The starting design was an antibody Fv set against the molybdopterin synthase sulfur carrier subunit of Halioglobus japonicus.

Target: MIKVLFFGRVRESLDCAEQAVPFTSGLDLDALQQALIEEGGPSWGDVLTEENMIRAINHEVVDGNPELAEGDEVAFFPPVTGG

Starting design: VH: EVQLVESGGGLIQPGGSLRLSCVVSGFTIDGEDLSWIRQAPGKGLEWVSVILSERLKFYADSVKGRFTISRDSSQNTLYLQMNSLRAEDTAVYYCARDESYGYAWGQGTLVTVSS VL: DIQMTQSPSPLSASVGDRVTITCQASQDIHYYLNWYQQKPGKAPKLLIHDASKLQAGVPSRFSGSGSGTDFTFTISSLQPEDIATYYCQQDYELDFTFGGGTKVEIK

Predicted starting complex, target first:
């Protein structure tokens, strides 16, 4: 299972703080995000495909599309551009 | 019935340290984005810091390197450790939690930094 | 960060007047804008989220409009209990920012 967390306006717009996604071998971050959109429907697609969405795996921000491991924690949140 | 209660404010000299606490009830603080916001007397609201997890913490430029946000899930408490305090840090400090339609706020705790 | 420019500040009006406050963002924030009311000695209270959506229990005399960079908050008929400072707040970024505030007084 992959634990998925949502923060800021992502959490507000989805009205969802947390969701679980089954892990399958070879699952990557883009495929996880697509699975969330398929389960959540069009409104989740609108939110999760917004430009500049920040993605993190196991408490680290990531830029690419890494493969996931069983038990990983993934987060989606708005950018932080400064003080 | 969500409640956030700040404490730990007081009068301190420049260069001093204080730790603010925010005890929350009505939810568990794990998996929540929790923020500190401050308001100088007679002035507007300024975002200070947010914690998403133990390793995902963000700070305003004005406090980076001096302030540390943390939380203790067993006590359902958010903290702000403030070091190297300056006169311009004088403010009411609020803790706030992101909700589905905006933020829930505490009542605030006053920090006065004066010689 | 995203700068929020709010006007007017301050504002004096009579009971029953229509009050309009504007807020301008330094970049496109879509509809991710909130309006707060703050009374002296109290924490801010959320009135409007997503530019125009009224919070439950908030009187219908309050309204909001706009998108992108230009936003408007309106009190259709000012009441004595509406004496407060009003803030816009962008919710587009995680490090959200506020307008400078508009203190509304009754004269």
């Amino acid at each position: 299972m992959i634990k998925v967390l949502f923060f800021g306006r992502v959490r507000e717009s989805l009205d969802c703080a947390e969701q679980a996604v089954p892990f399958t071998s070879g699952l990557d971050l883009d495929a996880l995000q697509q699975a969330l959109i398929e389960e959540g429907g069009p409104s989740w697609g609108d939110v999760l495909t917004e430009e500049n969405m920040i993605r993190a795996i196991n408490h680290e921000v990531v830029d690419g599309n890494p493969e996931l491991a069983e038990g990983d924690e993934v987060a989606f949140f708005p950018p932080v551009t400064g003080g | 019935e969500v409640q956030l209660v700040e404490s730990g404010g007081g009068l301190i000299q420049p260069g001093g340290s204080l730790r603010l606490s925010c005890v929350v009830s009505g939810f568990t603080i794990d998996g929540e984005d929790l923020s500190w916001i401050r308001q100088a007397p007679g002035k507007g609201l300024e975002w200070v810091s947010v914690i998403l997890s133990e390793r995902l913490k963000f700070y305003a430029d004005s406090v980076k390197g001096r302030f540390t946000i943390s939380r203790d899930s067993s006590q359902n408490t958010l903290y702000l450790q403030m070091n190297s305090l300056r006169a311009e840090d004088t403010a009411v400090y609020y803790c706030a939690r992101d909700e589905s339609y905006g933020y829930a706020w505490g009542q605030g705790t006053l920090v006065t930094v004066s010689s | 960060d995203i700068q929020m420019t709010q006007s007017p500040s301050p504002l004096s009006a009579s009971v029953g007047d229509r009050v309009t406050i504007t807020c301008q963002a330094s970049q496109d924030i879509h509809y991710y804008l909130n309006w707060y009311q703050q009374k002296p000695g109290k924490a801010p209270k959320l009135l409007i989220h997503d530019a125009s959506k009224l919070q439950a229990g908030v009187p219908s005399r309050f309204s909001g409009s706009g998108s992108g960079t230009d936003f408007t908050f309106t009190i259709s008929s000012l009441q004595p209990e509406d004496i407060a400072t009003y803030y816009c707040q962008q919710d587009y970024e995680l490090d959200f920012t506020f307008g400078g505030g508009t203190k509304v007084e009754i004269k």

Residues are numbered sequentially along each chain, with H: marking the heavy chain, L: the light chain and no prefix the target. Structures and outcomes alike were computed from modelled complexes, and nothing was measured.

The heavy chain covered the strand residues Phe7 and Phe77 and reached the loop residue His59 and the helical Arg11. The light chain lay against Arg9 and the tail from Pro78 onward. Each mutant was compared with the template, the best design up to that point.

## Mutant 1

The changes were H:aspartate 33 to phenylalanine, H:serine 100 to asparagine and L:aspartate 95 to leucine. H:Asp33 had touched Phe7, the Gly8 backbone and Arg11; H:Ser100 had hydrogen-bonded to Asp15; L:Asp95 had met Val80 and the Gly82 backbone. The mutant was predicted to bind far worse. It could not be placed reliably, perhaps because several polar anchors changed together.

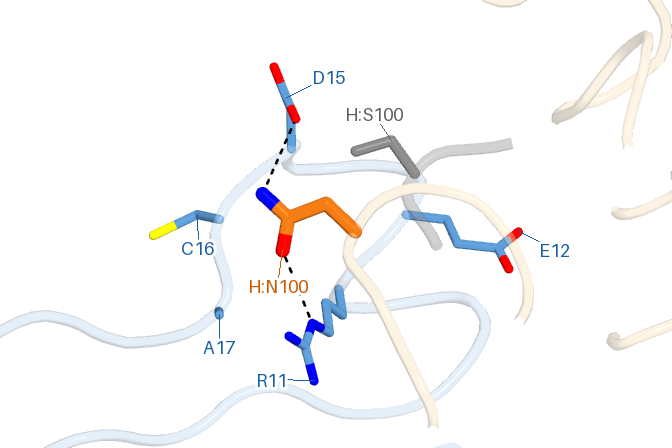
H:serine 100 to asparagine near Arg11, Glu12 and Asp15, with the old side chain gray, the new one orange and target residues blue. Dashes in these pictures mark polar contacts in a single prediction; the text follows the consensus of the predictions, so the two can differ.

## Mutant 2

H:serine 100 to proline altered the partner of Asp15, while L:tyrosine 92 to histidine replaced a CDR-L3 ring resting on Arg9. The predicted effect was strongly negative, and no dependable pose emerged. Proline may have distorted CDR-H3, or the smaller ring may have covered Arg9 poorly.

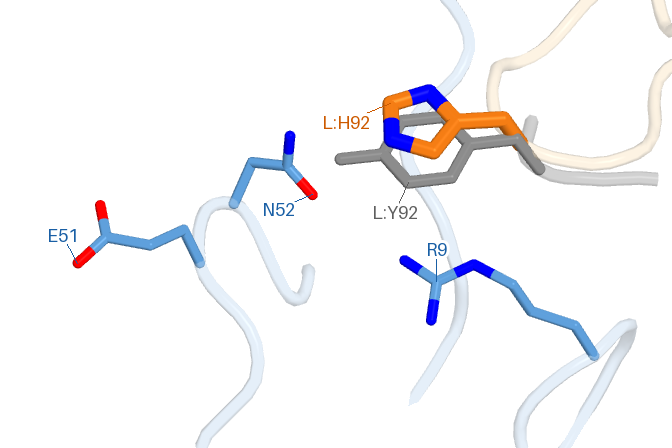
L:tyrosine 92 to histidine near Arg9, with the mutant laid onto the template's pose.

## Mutant 3

This mutant combined H:leucine 52 to tryptophan, H:arginine 97 to aspartate and H:serine 100 to glutamate. The old residues had sat, respectively, against Phe7 and Phe77, near the like-charged Arg11, and at Asp15. It ranked far worse, with its placement uncertain. Crowding by tryptophan and repulsion between glutamate and Asp15 were both plausible.

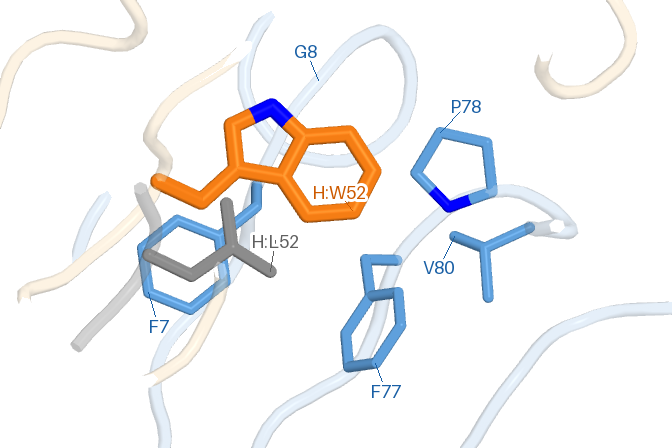
H:leucine 52 to tryptophan beside Phe7 and Phe77.

## Mutant 4

H:glycine 31 to asparagine changed a CDR-H1 residue that had grazed Phe7 and Arg11, and L:aspartate 91 to histidine changed an acid near Glu12. The pair was expected to help and became the template. H:Asn31 reached Leu5, while L:His91 only brushed Arg9 and Glu12. Added contact or relief of charge repulsion could explain the gain.

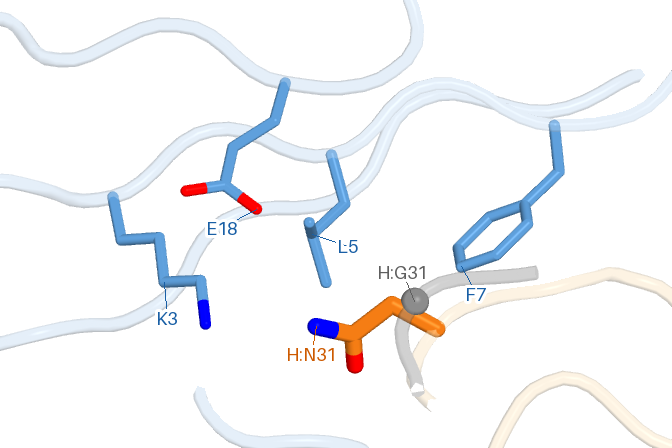
H:glycine 31 to asparagine near Leu5 and Phe7.

## Mutant 5

H:aspartate 33 to glutamate lengthened the acid beside Phe7, Gly8 and Arg11, and H:leucine 56 to proline replaced a CDR-H2 contact with His59 and Phe77. Predicted binding was far worse. H:Glu33 kept only the Gly8 bond, H:Pro56 scarcely reached its partners, and H:Arg55 lost its bond to the Asn58 backbone. Coverage of the aromatic patch seemed to have loosened.

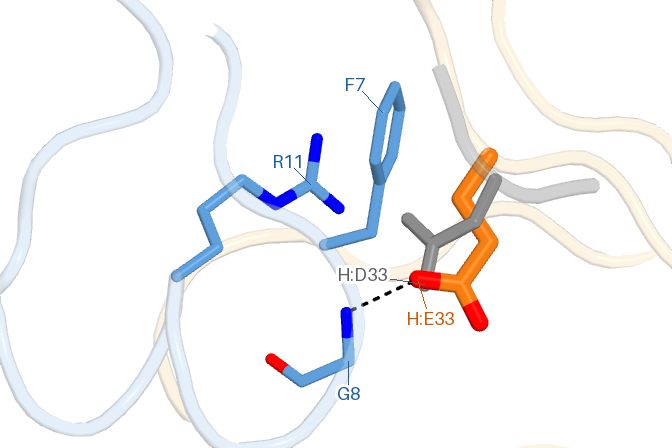
H:aspartate 33 to glutamate near Phe7, Gly8 and Arg11.

## Mutant 6

Here the changes were H:asparagine 31 to glycine, L:tyrosine 31 to asparagine and L:glutamate 93 to arginine. H:Asn31 had touched Leu5, L:Tyr31 had no lasting contact, and L:Glu93 had lain along Pro79 and hydrogen-bonded to Thr81. The set was expected to hurt badly and gave no trustworthy pose. Glycine had been workable at the start, so suspicion fell on the light chain, especially the charge reversal at the tail.

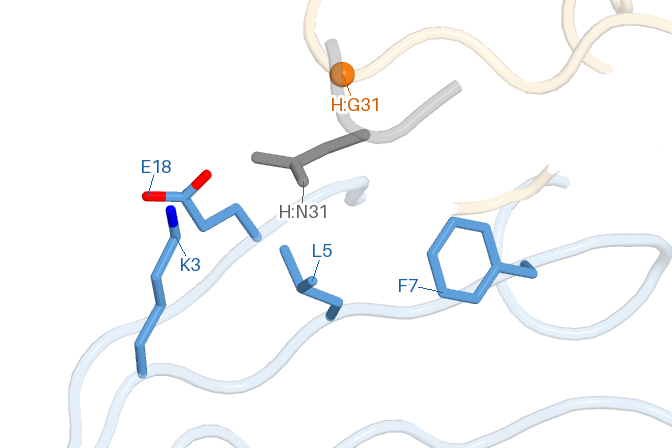
H:asparagine 31 to glycine near Leu5 and Phe7, with the mutant laid onto the template's pose.

## Mutant 7

H:leucine 52 to phenylalanine enlarged the residue against Phe7 and Phe77, alongside H:tyrosine 103 to valine, which had no regular target contact. The mutant ranked far worse. H:Phe52 still met both rings, but H:Ser53 lost His59 and H:Asn31 lost Leu5. The extra bulk may have displaced its neighbours, although H:Val103 could have unsettled CDR-H3.

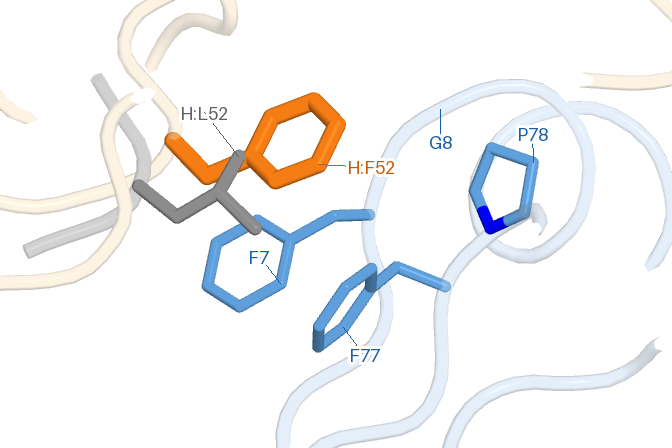
H:leucine 52 to phenylalanine beside Phe7 and Phe77.

## Mutant 8

H:glutamate 32 to methionine, H:leucine 56 to phenylalanine and L:leucine 94 to threonine came together. H:Glu32 had formed a salt bridge with Arg11, H:Leu56 had covered His59 and Phe77, and L:Leu94 had touched Phe77, Pro78 and Val80. The predicted effect was negative. H:Phe56 added Ala56 and L:Thr94 bonded to the Pro78 backbone. These gains apparently failed to repay the loss of the salt bridge, the light chain's contact with Phe77 and the hold of H:Ser53 on His59.

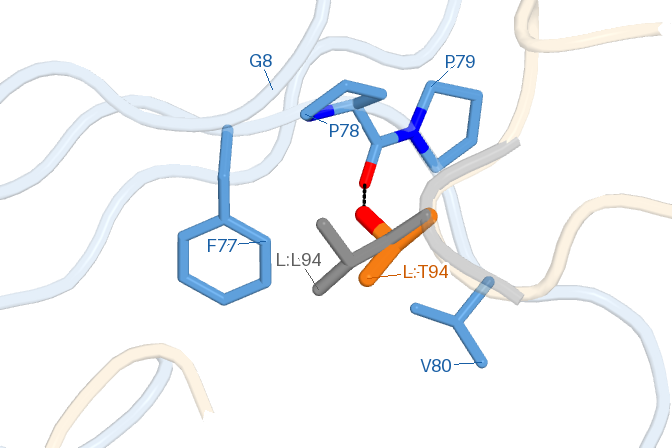
L:leucine 94 to threonine near Phe77, Pro78 and Val80.

## Mutant 9

CDR-H3 received H:glutamate 99 to glycine and H:tyrosine 101 to aspartate. The glutamate had skimmed Glu12, and the tyrosine had no consistent partner. The ranking was about level, and the template stayed. Neither new residue engaged the target appreciably, suggesting that these positions contributed little at this stage.

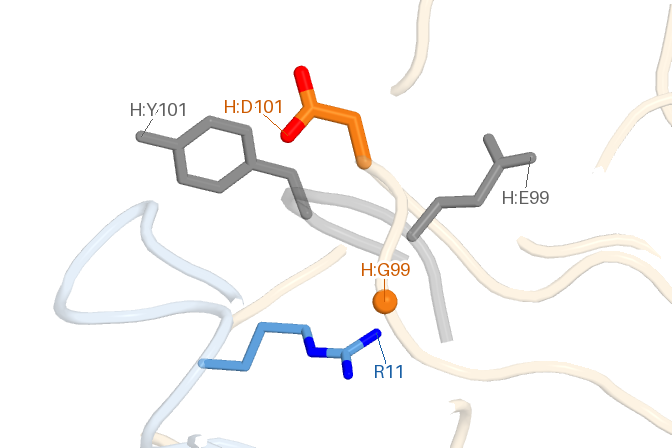
H:glutamate 99 to glycine and H:tyrosine 101 to aspartate near Arg11.

## Mutant 10

L:tyrosine 32 to phenylalanine removed a hydroxyl from a CDR-L1 ring that had touched Arg9 and hydrogen-bonded to Glu50. L:phenylalanine 96 to leucine altered a residue without stable target contact. The mutant was predicted to bind better and became the template. L:Phe32 kept Arg9 but released Glu50, and L:Leu96 made no contact. Elsewhere, L:His49 bonded to Glu12, H:Leu56 reached Ala56, and unfavorable pairings of H:Arg97 with Arg11 and H:Asp98 with Glu12 disappeared. A small resettling may have eased repulsion.

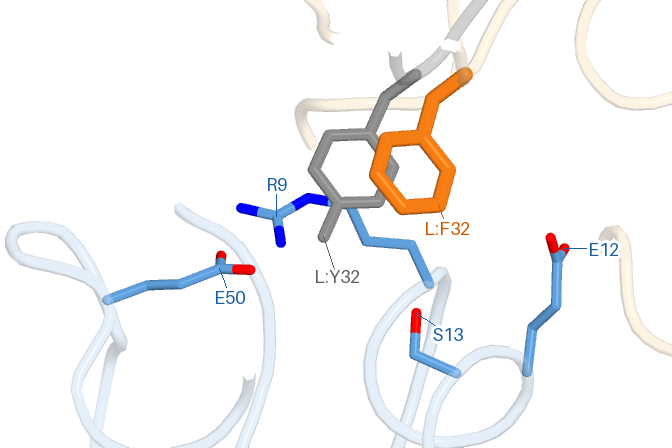
L:tyrosine 32 to phenylalanine near Arg9 and Glu50.

## Mutant 11

The changes were H:asparagine 31 to glycine, H:serine 53 to threonine and H:glutamate 99 to glycine. H:Asn31 had touched Leu5 and, through its backbone, Arg11; H:Ser53 had bonded to His59; H:Glu99 had grazed Glu12. The predicted effect was neutral, so none was kept. H:Gly31 retained the backbone bond, and H:Thr53 held His59 while adding Phe7. The Leu5 contact looked dispensable, hinting that L:His91 had mattered more in mutant 4.

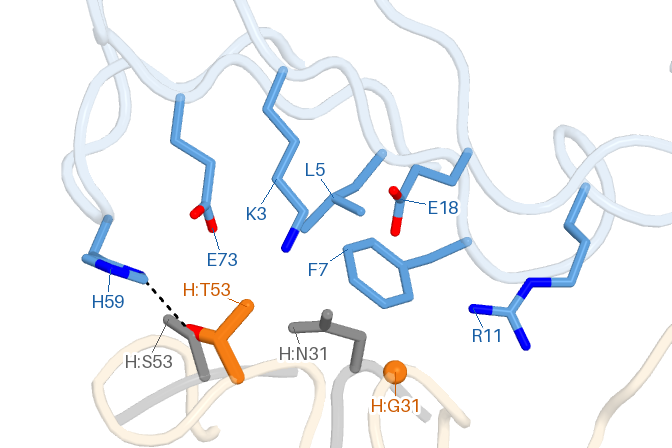
H:asparagine 31 to glycine and H:serine 53 to threonine near Leu5, Phe7 and His59.

## Mutant 12

H:aspartate 33 to valine, at the contact with Phe7 and the Gly8 backbone, was paired with H:glutamate 99 to glycine, at the fringe of Glu12. This mutant ranked worse. H:Val33 kept Phe7 but lost the Gly8 bond, and H:Asn31 left Leu5. Since H:Gly99 had appeared in neutral mutants, valine was the likelier cause, perhaps offering too little surface to repay the lost bond.

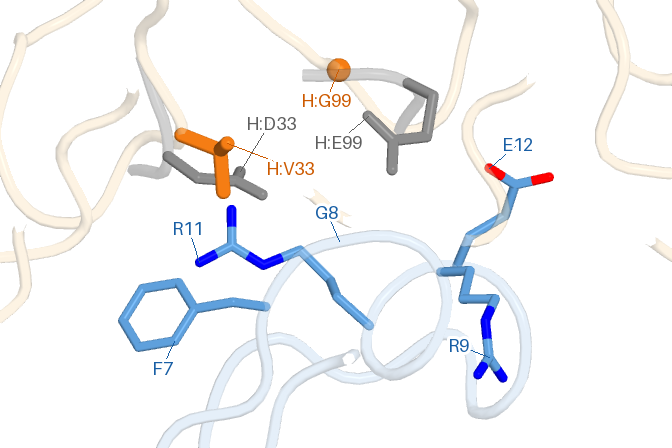
H:aspartate 33 to valine and H:glutamate 99 to glycine near Phe7, Gly8 and Arg11.

## Mutant 13

H:serine 53 to threonine altered the partner of His59, and H:aspartate 98 to glutamate extended a residue with only a faint contact to Arg11. Predicted binding hardly moved, and the template was retained. H:Thr53 again added Phe7, while H:Glu98 touched Gly8 but approached Glu12. Extra contact and repulsion may have cancelled.

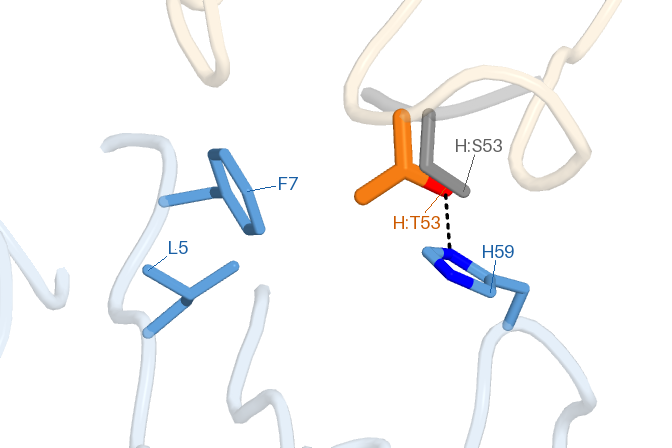
H:serine 53 to threonine near Phe7 and His59.

## Mutant 14

This mutant carried H:serine 53 to glutamine, H:serine 100 to glutamate and L:glutamate 93 to isoleucine. The old residues had, in turn, bonded to His59, brushed Arg11, and held Pro79 and Thr81. The predicted effect was strongly negative. The Fv took a different pose, with H:Gln53 at Phe7 and Arg11, and both H:Glu100 and L:Ile93 making only glancing contacts. Losing the His59 and Thr81 bonds together may have let it move.

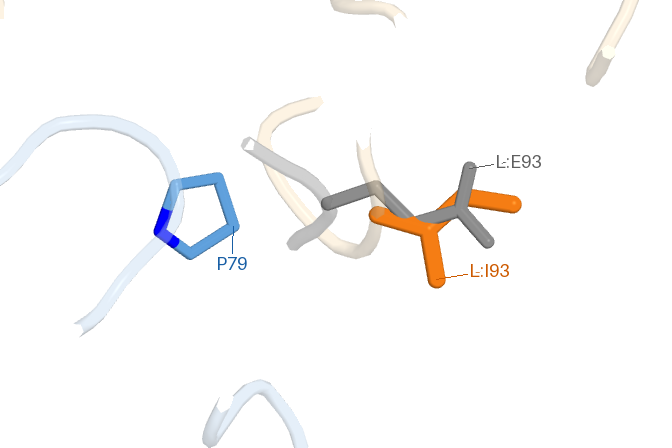
L:glutamate 93 to isoleucine near Pro79, with the template laid onto the new pose.

## Mutant 15

L:phenylalanine 32 to tyrosine restored the hydroxyl on the ring at Arg9, and L:glutamate 93 to isoleucine replaced the partner of Pro79 and Thr81. The pair was expected to hurt greatly. The pose shifted: L:Tyr32 moved to Glu50, Glu51 and Asn52, L:Ile93 hardly reached Pro79, and L:Asp95 lost its Gly82 bond. Tyrosine had been tolerated in earlier templates, so the missing Thr81 bond was the stronger suspect.

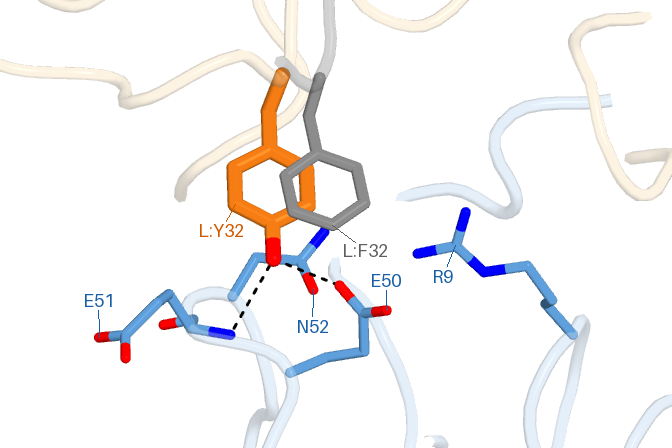
L:phenylalanine 32 to tyrosine near Arg9, Glu50 and Glu51, with the template laid onto the new pose.

## Mutant 16

The changes were H:aspartate 30 to histidine, H:aspartate 33 to leucine and H:serine 53 to threonine. H:Asp30 had no persistent contact, H:Asp33 had met Phe7 and Gly8, and H:Ser53 had bonded to His59. The mutant ranked better, and all three were kept. H:His30 stayed clear of the target, H:Leu33 and H:Thr53 both touched Phe7, and the His59 bond survived. H:Glu99 now formed a salt bridge with Arg11, and H:Tyr101 bonded to Asp15. Leucine may have fitted Phe7 better than the shorter valine or bulkier phenylalanine, and removing acids may have freed H:Glu99 to approach, but no change was isolated.

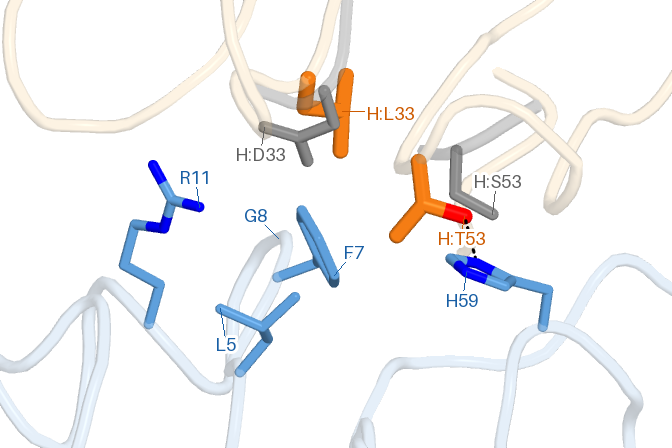
H:aspartate 33 to leucine and H:serine 53 to threonine near Phe7, Arg11 and His59.

## What the target wants

Mutant 16 was the best design overall, carrying the changes from mutants 4, 10 and 16. It was predicted to bind far better than the start, with a confidently modelled interface.

Final design: VH: EVQLVESGGGLIQPGGSLRLSCVVSGFTIHNELLSWIRQAPGKGLEWVSVILTERLKFYADSVKGRFTISRDSSQNTLYLQMNSLRAEDTAVYYCARDESYGYAWGQGTLVTVSS VL: DIQMTQSPSPLSASVGDRVTITCQASQDIHYFLNWYQQKPGKAPKLLIHDASKLQAGVPSRFSGSGSGTDFTFTISSLQPEDIATYYCQQHYELDLTFGGGTKVEIK

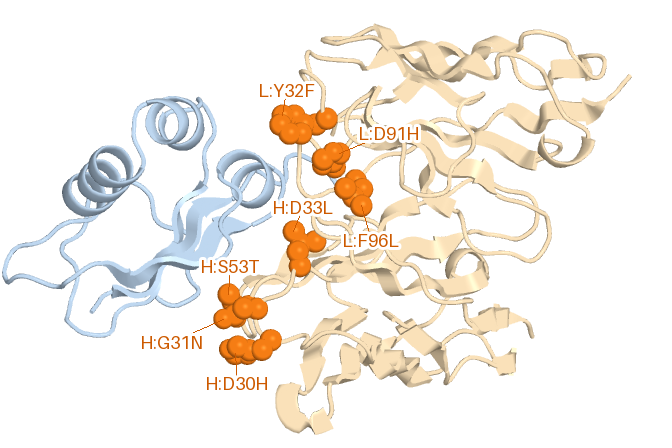
The whole final complex, with the target pale blue, the binder pale orange and side chains that differ from the start as orange spheres.

The predictions favored medium-sized aliphatic side chains over Phe7 and Phe77, supplied by H:Leu33, H:Leu52, H:Leu56 and L:Leu94, with H:Phe58 alongside. His59 suited a small hydroxyl residue, serine or threonine, at H:53. Arg11 was met by the acids H:Glu32 and H:Glu99, Arg9 by the rings of L:Phe32 and L:Tyr92, and Glu12 and Asp15 by hydrogen bonds from L:His49 and H:Tyr101. The tail was held by the backbone of L:Leu94 and by L:Glu93 and L:Asp95.

The predictions disfavored aromatic bulk at H:52, proline at H:56, and replacement of L:Glu93 or H:Ser100, and they hinted that acids near Glu12 were best limited. Because every mutant combined changes, these preferences remained inferences.